Refining a nanobody against a DUF982 domain-containing protein

The surface this nanobody covers is an acidic loop and the helices on either side of it, one of which offers a patch of hydrophobic side chains and an arginine. It belongs to a DUF982 domain-containing protein from the Rhizobium/Agrobacterium group. All structures and binding effects described here are computed, and none has been tested by experiment.

Target sequence: MKWHTSHQFPALWLVVRSGERYRVIKTVRDAAVTLISDWPSDDGEEYVMAIRACLDALNDVIPAEAAREALIRAAAEERILYISVIG

Starting nanobody sequence: EVQLVESGGGLVQPGGSLRLSCAASGFPIFAYFMSWVRQAPGKGLEWIGRITLRGTTTYNPSLKSLVTISRDNSKNTLYLQMNSLRAEDTATYYCARHDGGGRSTEFDGIDYWGQGTTVTVSS

The predicted pose of the binder on its target:
């Protein structure tokens, strides 16, 4: 039995308004859940693109990293702060 | 193979109610802004309203009190509920998919249309 490998990418910390805390995003699924449940608006161009990128990545149409980059653009569109792994 | 197929049209008496359906295939409807649009005989297109990815609806102010847009993501289907129908609501009703965000004008970014379902309001 093949266990779930999840579409992973380097971690991304988003500052989510709820409770003034970080949300840690390590998979395409994490990104999708955050976009669906915690996003400040639902009509942004980059928001729409990020939702679709997550679906495409889950269906193996694009790499997980492309969904991560789409999430970053959606965060920038809403002025959500994000932190990536320190390099 | 994106398809949008409207159904539920027909003849209805003034004051009546009708629910139109738009069955979507080839894409998940929750990932797109979706609109309803109508065209009365001999008239131009009239945008009715749209629904966002998270289910927020926005309506043409002139129709807001008469219509409700909803969807069922498990059936990949969009709905238009119409109440208190009048003869002036006689039209072909289309569902439409938007390829972009919804901060633009009512028709911006529509990339696929259904073939329409006809509603006739007549006593």
């Amino acid at each position: 039995m093949k266990w779930h490998t999840s579409h992973q990418f380097p971690a991304l910390w988003l500052v989510v308004r709820s409770g003034e805390r970080y949300r840690v995003i390590k998979t395409v699924r994490d990104a999708a859940v955050t976009l669906i449940s915690d996003w400040p608006s639902d009509d942004g161009e980059e928001y729409v693109m990020a939702i679709r990128a997550c679906l495409d990545a889950l269906n193996d149409v694009i790499p997980a990293e492309a969904a991560r980059e789409a999430l970053i653009r959606a965060a920038a569109e809403e002025r959500i702060l994000y932190i990536s792994v320190i390099g | 193979e994106v398809q949008l197929v409207e159904s539920g049209g027909g003849l209805v008496q003034p004051g009546g109610s009708l629910r139109l359906s738009c069955a979507a295939s080839g894409f998940p409807i929750f990932a797109y802004f979706m609109s309803w649009v109508r065209q009365a005989p001999g008239k131009g297109l009239e945008w009715i309203g749209r629904i966002t990815l998270r289910g927020t609806t926005t309506y043409n102010p002139s129709l807001k009190s008469l219509v409700t847009i909803s969807r069922d993501n498990s059936k990949n289907t969009l709905y238009l509920q119409m109440n208190s129908l009048r003869a002036e609501d006689t039209a072909t009703y289309y569902c439409a998919r938007h390829d972009g965000g919804g901060r633009s004008t009512e028709f911006d970014g529509i990339d696929y249309w259904g073939q329409g379902t006809t509603v006739t309001v007549s006593s």

Residues are numbered sequentially along each chain, not by an antibody scheme. At the start, the binder's CDR1 lies against Val48, Arg52 and Leu55 of the target helix. CDR2 meets the target loop around Trp39 and Asp42, while CDR3 runs past target Asp43 and Glu45. Each candidate is built from the best design so far, called the incumbent.

1. The candidate changes Thr56 to Asn in CDR2, where the threonine only grazes target Asp42. The predicted outcome is a complex about as stable as before, so the incumbent stays. Asn56 forms a hydrogen bond to Asp42, but a bond between polar groups may do little more than repay the cost of taking them out of water.

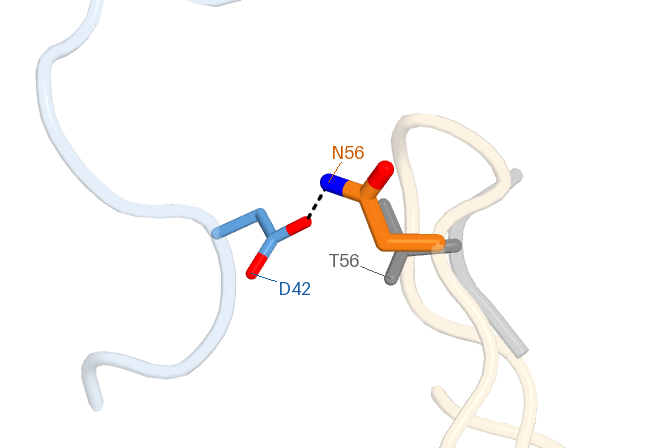
Thr56 to Asn beside target Asp42, with the old side chain in gray, the new one in orange and the target in blue. Here and below, any dashes link polar atoms that lie close in one sampled model; the discussion ignores those that don't recur across predictions.

2. Ala31 changes to Val in CDR1, and Arg54 to Leu in CDR2. The Ala31 backbone hydrogen bonds to target Arg52, while Arg54 bonds to the target backbone at Ile36, Trp39 and Ser41 and rests against Trp39 and Asp42. In silico, affinity declines relative to the incumbent. No reliable binding arrangement emerges, so new contacts cannot be read. A leucine side chain cannot donate hydrogen bonds, which is a likely cause, although Val31 may contribute.

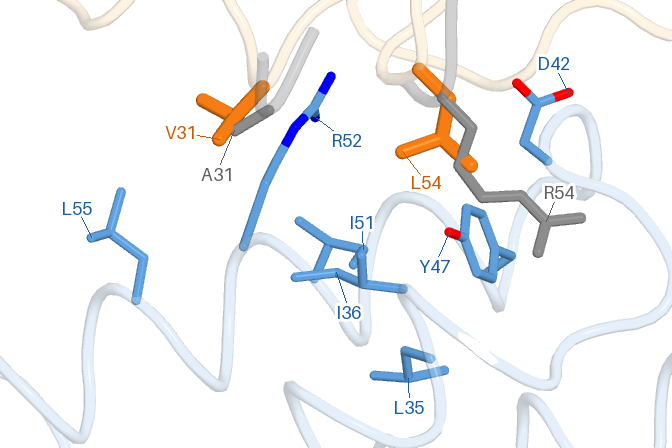
Arg54 to Leu and Ala31 to Val, with target residues including Ile36, Asp42, Tyr47 and Arg52.

3. Binder Thr52, which hydrogen bonds to target Asp42 and presses against it, changes to Ser. The variant's predicted affinity is higher than the incumbent's, and Ser52 is carried forward. Serine keeps the hydrogen bond. Binder Arg54 gains a salt bridge to Asp42, while binder Asp99 loses its salt bridge to target Arg52. Removing the methyl group while keeping the hydroxyl may let CDR2 settle more comfortably around the aspartate.

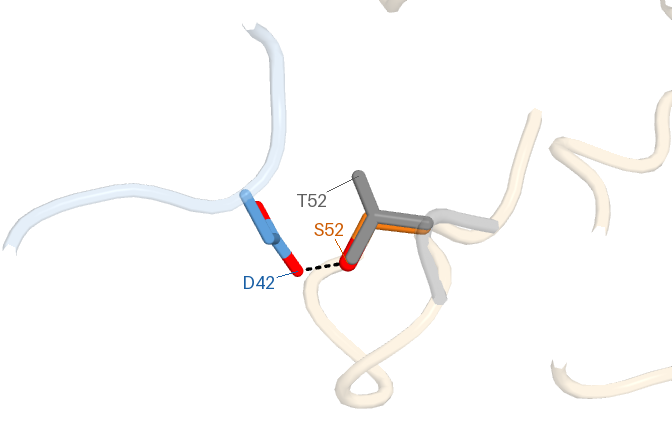
Thr52 to Ser next to target Asp42.

4. Arg54 changes to Gly, together with Gly100 to Asp and Arg103 to Lys in CDR3. Arg54 holds the target backbone at Ile36 and Trp39 and pairs with Asp42, Gly100 skims target Glu45, Val48 and Arg52, and Arg103 forms a salt bridge with target Asp43. These changes are predicted to destabilize the complex greatly, and they are dropped. The model cannot place the binder with confidence. Glycine removes everything the Arg54 side chain supplies, and Asp100 adds negative charge near Glu45, so either could be responsible.

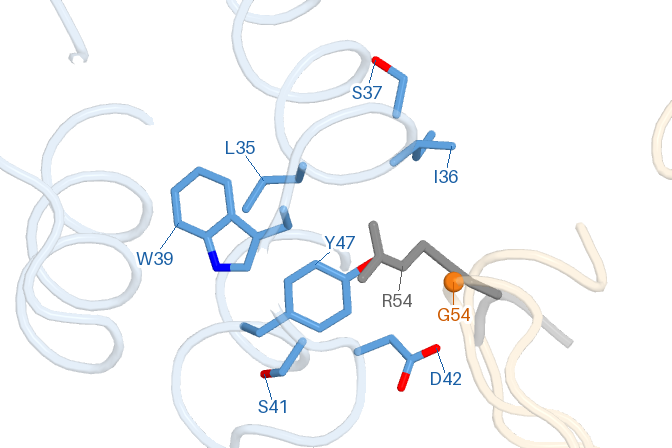
Arg54 to Gly, with target residues including Ile36, Trp39, Ser41 and Asp42.

5. This candidate combines Phe30 to Leu, Tyr32 to Arg and Ser52 to His. The two CDR1 rings lie against target Leu55 and Arg52, respectively, and the serine bonds to target Asp42. Computed affinity falls far below the incumbent's, and the binder's position becomes uncertain. Plausibly, Arg32 repels the target arginine and histidine crowds a site where serine already does better than threonine, but these effects cannot be separated.

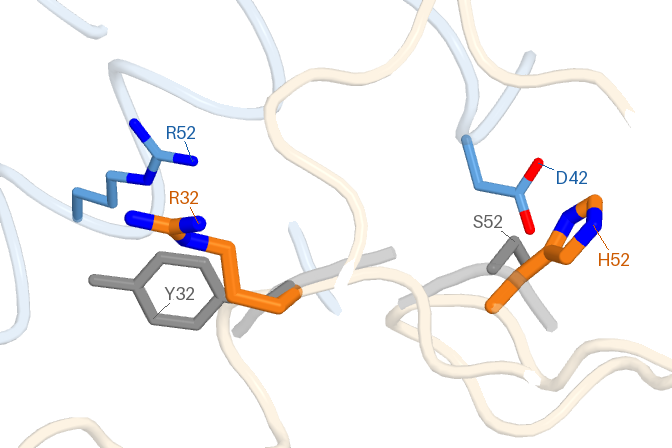
Ser52 to His and Tyr32 to Arg, with target Asp42 and Arg52.

6. Gly55 changes to Arg, and Arg103 to Tyr. The CDR2 glycine makes only glancing contact with target Asp42, while Arg103 pairs with target Asp43. Compared with the incumbent, the variant is expected to have much lower affinity. There is no dependable structure to inspect. Tyrosine cannot form the salt bridge, and a long side chain at position 55 may distort a turn that relies on glycine's flexibility.

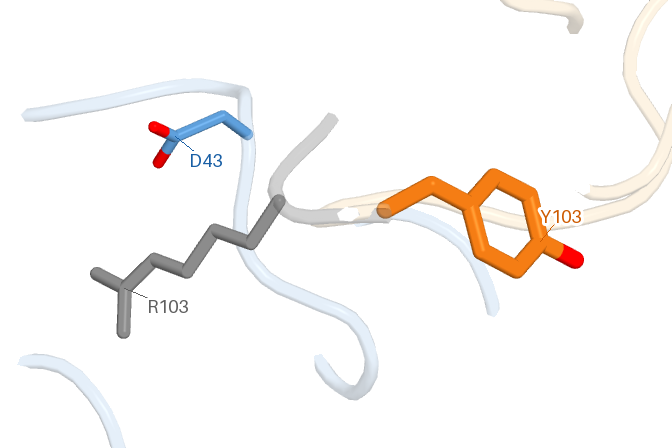
Arg103 to Tyr beside target Asp43.

7. The changes are Leu53 to Trp, Thr56 to Lys and Arg103 to His. Leu53 sits against target Tyr47, Val48 and Ile51, Thr56 brushes target Asp42, and Arg103 has its salt bridge to target Asp43. The modeled outcome is a strongly destabilized complex with no well-defined arrangement. Tryptophan may be too large for the patch that leucine fits, and histidine, being mostly neutral, is probably a poor substitute for arginine's charge.

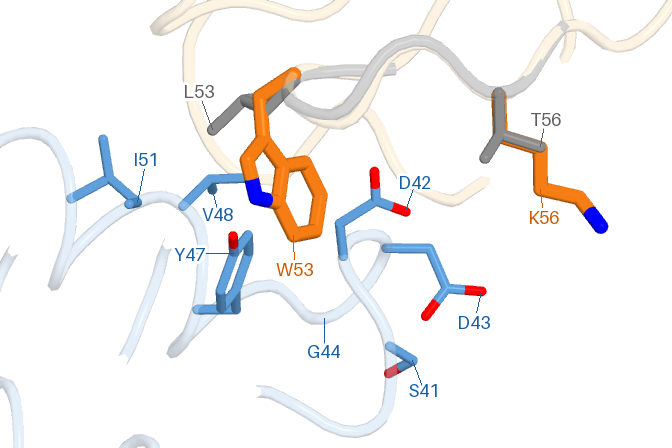
Leu53 to Trp and Thr56 to Lys, laid onto the earlier design's pose, near target Asp42, Tyr47, Val48 and Ile51.

8. Ser52 changes back to Thr, and Arg103 changes to Ser. The old residues engage target Asp42 by a hydrogen bond and target Asp43 by a salt bridge, respectively. In silico, affinity declines steeply relative to the incumbent, and the new contacts are too uncertain to describe. Candidate 3 suggests that threonine explains part of the drop. The rest probably comes from losing the positive side chain beside Asp43.

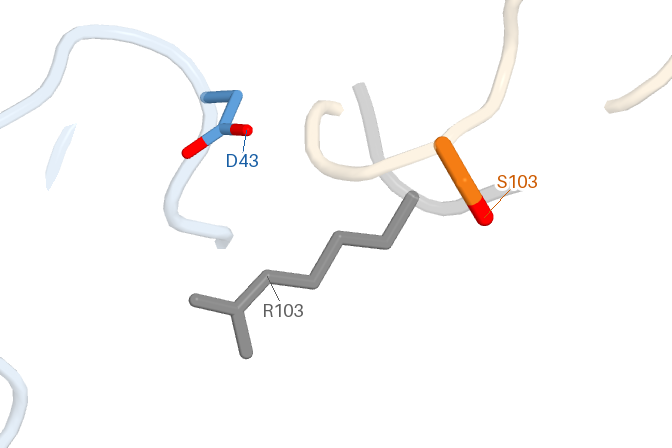
Arg103 to Ser beside target Asp43.

9. Ala31 changes to Asp, Arg54 to Phe and Gly102 to Arg. Ala31 and Gly102 use their backbones to bond to target Arg52 and Asp43, respectively, and Arg54 grips target Ile36, Trp39 and Asp42. Predicted affinity is far lower than the incumbent's, with no convincing placement of the binder. Phenylalanine offers bulk without arginine's charge or hydrogen bond donors, which makes it a reasonable suspect, though this candidate does not isolate it.

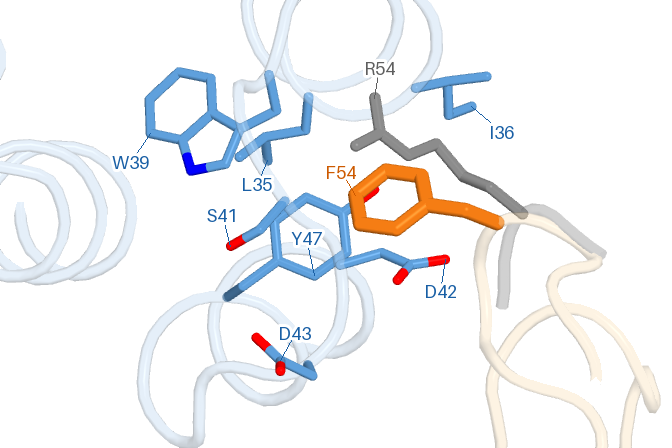
Arg54 to Phe, laid onto the earlier design's pose, with target residues including Ile36, Trp39 and Asp42.

10. Ala31, Phe33 and Arg54 each change to Tyr. Phe33 in CDR1 covers target Asp42, Asp43 and Val48, and the other two make the contacts just described. The three tyrosines are predicted to destabilize the complex severely, and the incumbent stays. The bound geometry is unresolved. Every candidate so far that replaces Arg54 has lost, which suggests that its branched, charged tip is hard to mimic, although each carries other changes too.

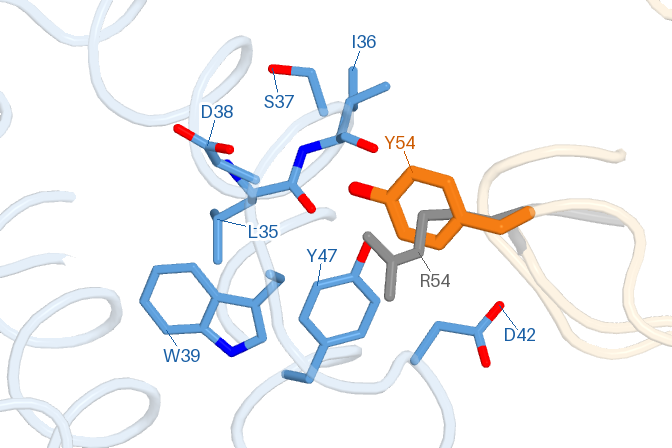
Arg54 to Tyr, superimposed on the earlier design's pose, with target residues including Ile36, Trp39, Asp42 and Tyr47.

11. Within CDR1, Pro28 changes to Gly and Phe33 to Leu. The proline lightly touches target Leu55, and the phenylalanine spans target Asp42, Asp43 and Val48. Computed affinity declines relative to the incumbent. Gly28 has no lasting target contact and Leu33 keeps only Asp43, although binder Asp99 regains its salt bridge to target Arg52. The cost could come from reduced packing or from a looser loop once glycine replaces the rigid proline.

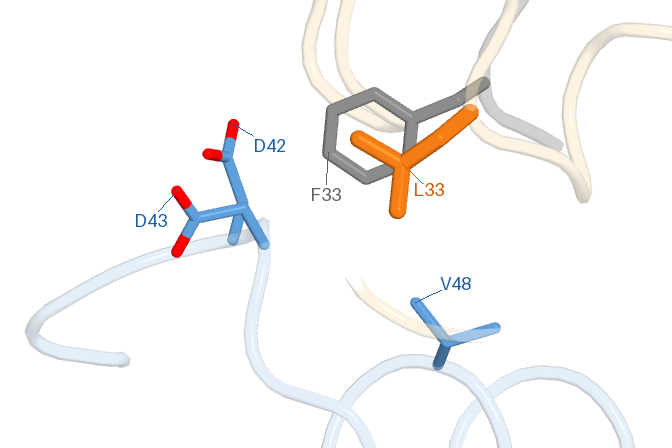
Phe33 to Leu, with target Asp42, Asp43 and Val48.

12. Gly100, which lies just within reach of target Glu45, Val48 and Arg52, changes to Met. The variant's expected affinity is lower than the incumbent's, so glycine stays. Met100 does rest against Glu45, and the contacts alone do not explain the loss. CDR3 may need a backbone shape here that glycine adopts more easily.

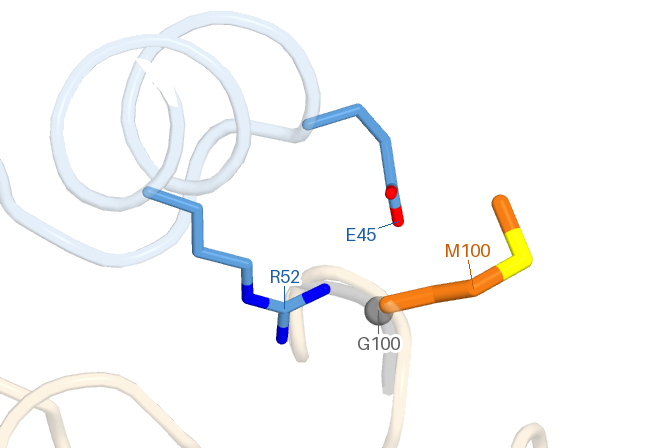
Gly100 to Met, with target Glu45 and Arg52.

13. The candidate combines Ile29 to Leu, Phe33 to Leu and Thr56 to Asn. Ile29 has no consistent target contact, Phe33 lies over target Asp42, Asp43 and Val48, and Thr56 grazes Asp42. The predicted outcome is a more stable complex, and all three changes enter the incumbent. Leu33 rests on Asp43, while CDR2 closes around Asp42: Asn56 bonds to it and packs against it, Ser52 adds packing, and the Leu53 backbone gains hydrogen bonds to it, though Arg54 loses its salt bridge. Asn56 alone is neutral and Leu33 loses when paired with Gly28, so the gain may come from the combination or from Leu29 adjusting CDR1.

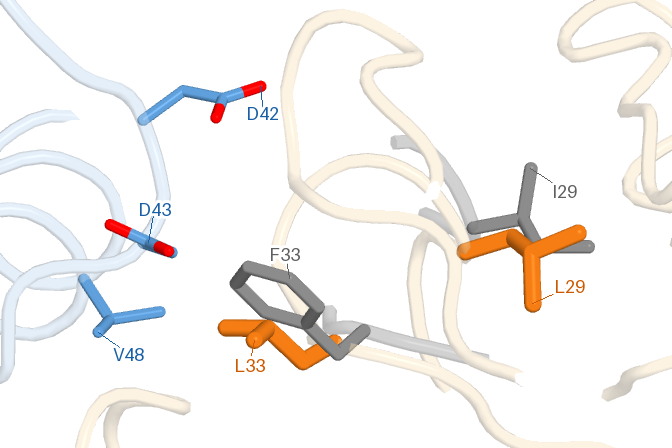
Phe33 to Leu and Ile29 to Leu, with target Asp42, Asp43 and Val48.

14. In CDR3, Gly102 changes to Arg and Phe107 to Leu. Gly102 shares a backbone hydrogen bond with target Asp43, and Phe107 makes no persistent target contact. In silico, affinity improves over the incumbent, and both changes are kept. Arg102 preserves the backbone bond, lies along Asp43 and forms a salt bridge with it. Binder Arg103 gives up its own bridge to Asp43 and its contacts with target Ser41 and Gly44. Position 102 may be the better place from which to supply that charge, though Leu107 could also help. In candidate 9, the accompanying changes presumably outweigh any benefit from Arg102.

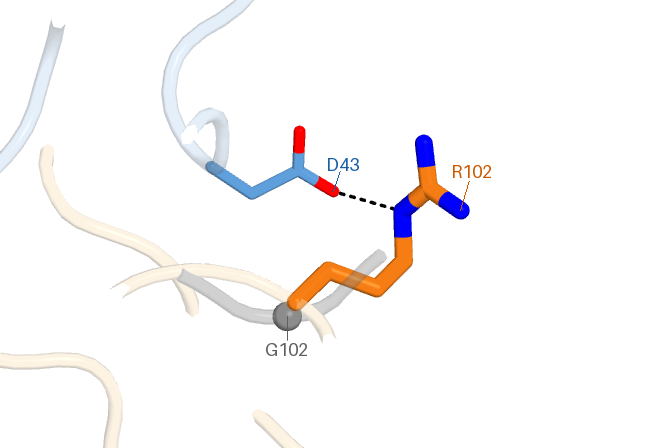
Gly102 to Arg beside target Asp43.

15. Ser52 changes to Asn, Asp99 to Gln and Gly101 to Leu. The serine bonds to and nestles against target Asp42, while the backbones of Asp99 and Gly101 bond to target Arg52 and Glu45, respectively. Modeled affinity is much lower than the incumbent's, and no trustworthy complex forms. All three side chains grow, so crowding where the binder approaches the target closely is a possible explanation.

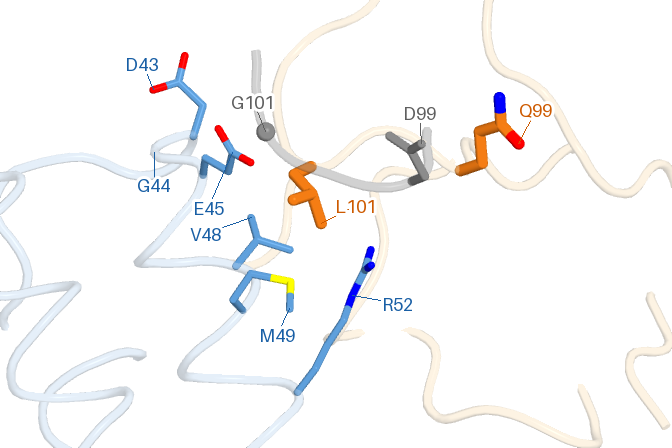
Gly101 to Leu and Asp99 to Gln, with target residues including Glu45, Val48, Met49 and Arg52.

16. Leu33, which rests on target Asp43, changes to Asn. This single change is predicted to destabilize the complex greatly, so leucine stays. Asn33 hardly reaches target Val48, and target Asp42 loses both its packing with binder Ser52 and its hydrogen bonds with the binder's Leu53 backbone. Asparagine is close to leucine in size, so the likely requirement is a nonpolar side chain, which may help seat the neighboring CDR2.

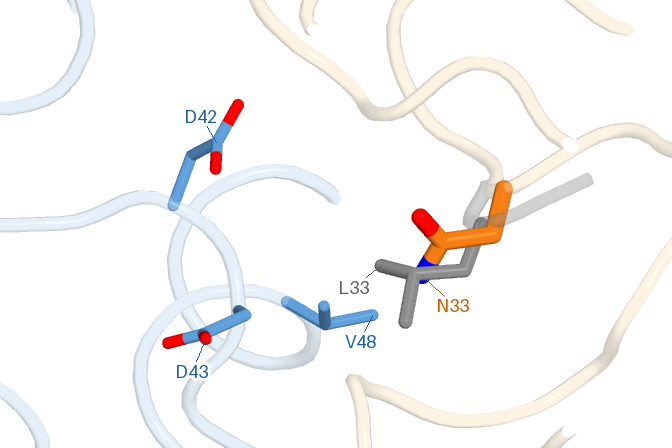
Leu33 to Asn, with target Asp42, Asp43 and Val48.

The best design overall is candidate 14, which carries Ile29 to Leu, Phe33 to Leu, Thr52 to Ser, Thr56 to Asn, Gly102 to Arg and Phe107 to Leu. It is predicted to bind far better than the starting nanobody, and its interface is modeled with confidence.

Final nanobody sequence: EVQLVESGGGLVQPGGSLRLSCAASGFPLFAYLMSWVRQAPGKGLEWIGRISLRGNTTYNPSLKSLVTISRDNSKNTLYLQMNSLRAEDTATYYCARHDGGRRSTELDGIDYWGQGTTVTVSS

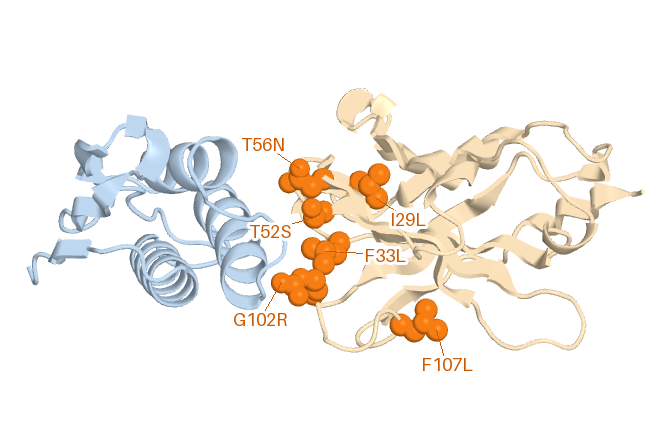
The whole final complex, with the target in pale blue, the binder in pale orange and the side chains that differ from the start as orange spheres.

Against this target, the predictions favor a binder that surrounds the aspartates of the acidic loop. Target Asp42 is served by a small hydroxyl side chain at binder position 52, the backbone of Leu53 and, in combination with the CDR1 changes, Asn56. Target Asp43 is best met by a nonpolar residue at binder position 33 and an arginine from CDR3. In the final design that is Arg102, with Arg103 pairing with target Glu45. Binder Arg54 appears to be an anchor, donating hydrogen bonds to the target backbone at Leu35, Trp39 and Ser41, and also bonding to Tyr47.

Along the target helix, the favored designs keep binder Leu53 on target Tyr47, Val48 and Ile51, and the rings of binder Phe30 and Tyr32 on target Leu55 and Arg52. Single changes argue against asparagine at binder position 33, threonine at 52 and methionine at 100. With less certainty, because the changes come in groups, the predictions also disfavor replacing Arg54, leaving Asp43 without an arginine partner, and adding bulk at binder positions 52, 53, 55 and 101.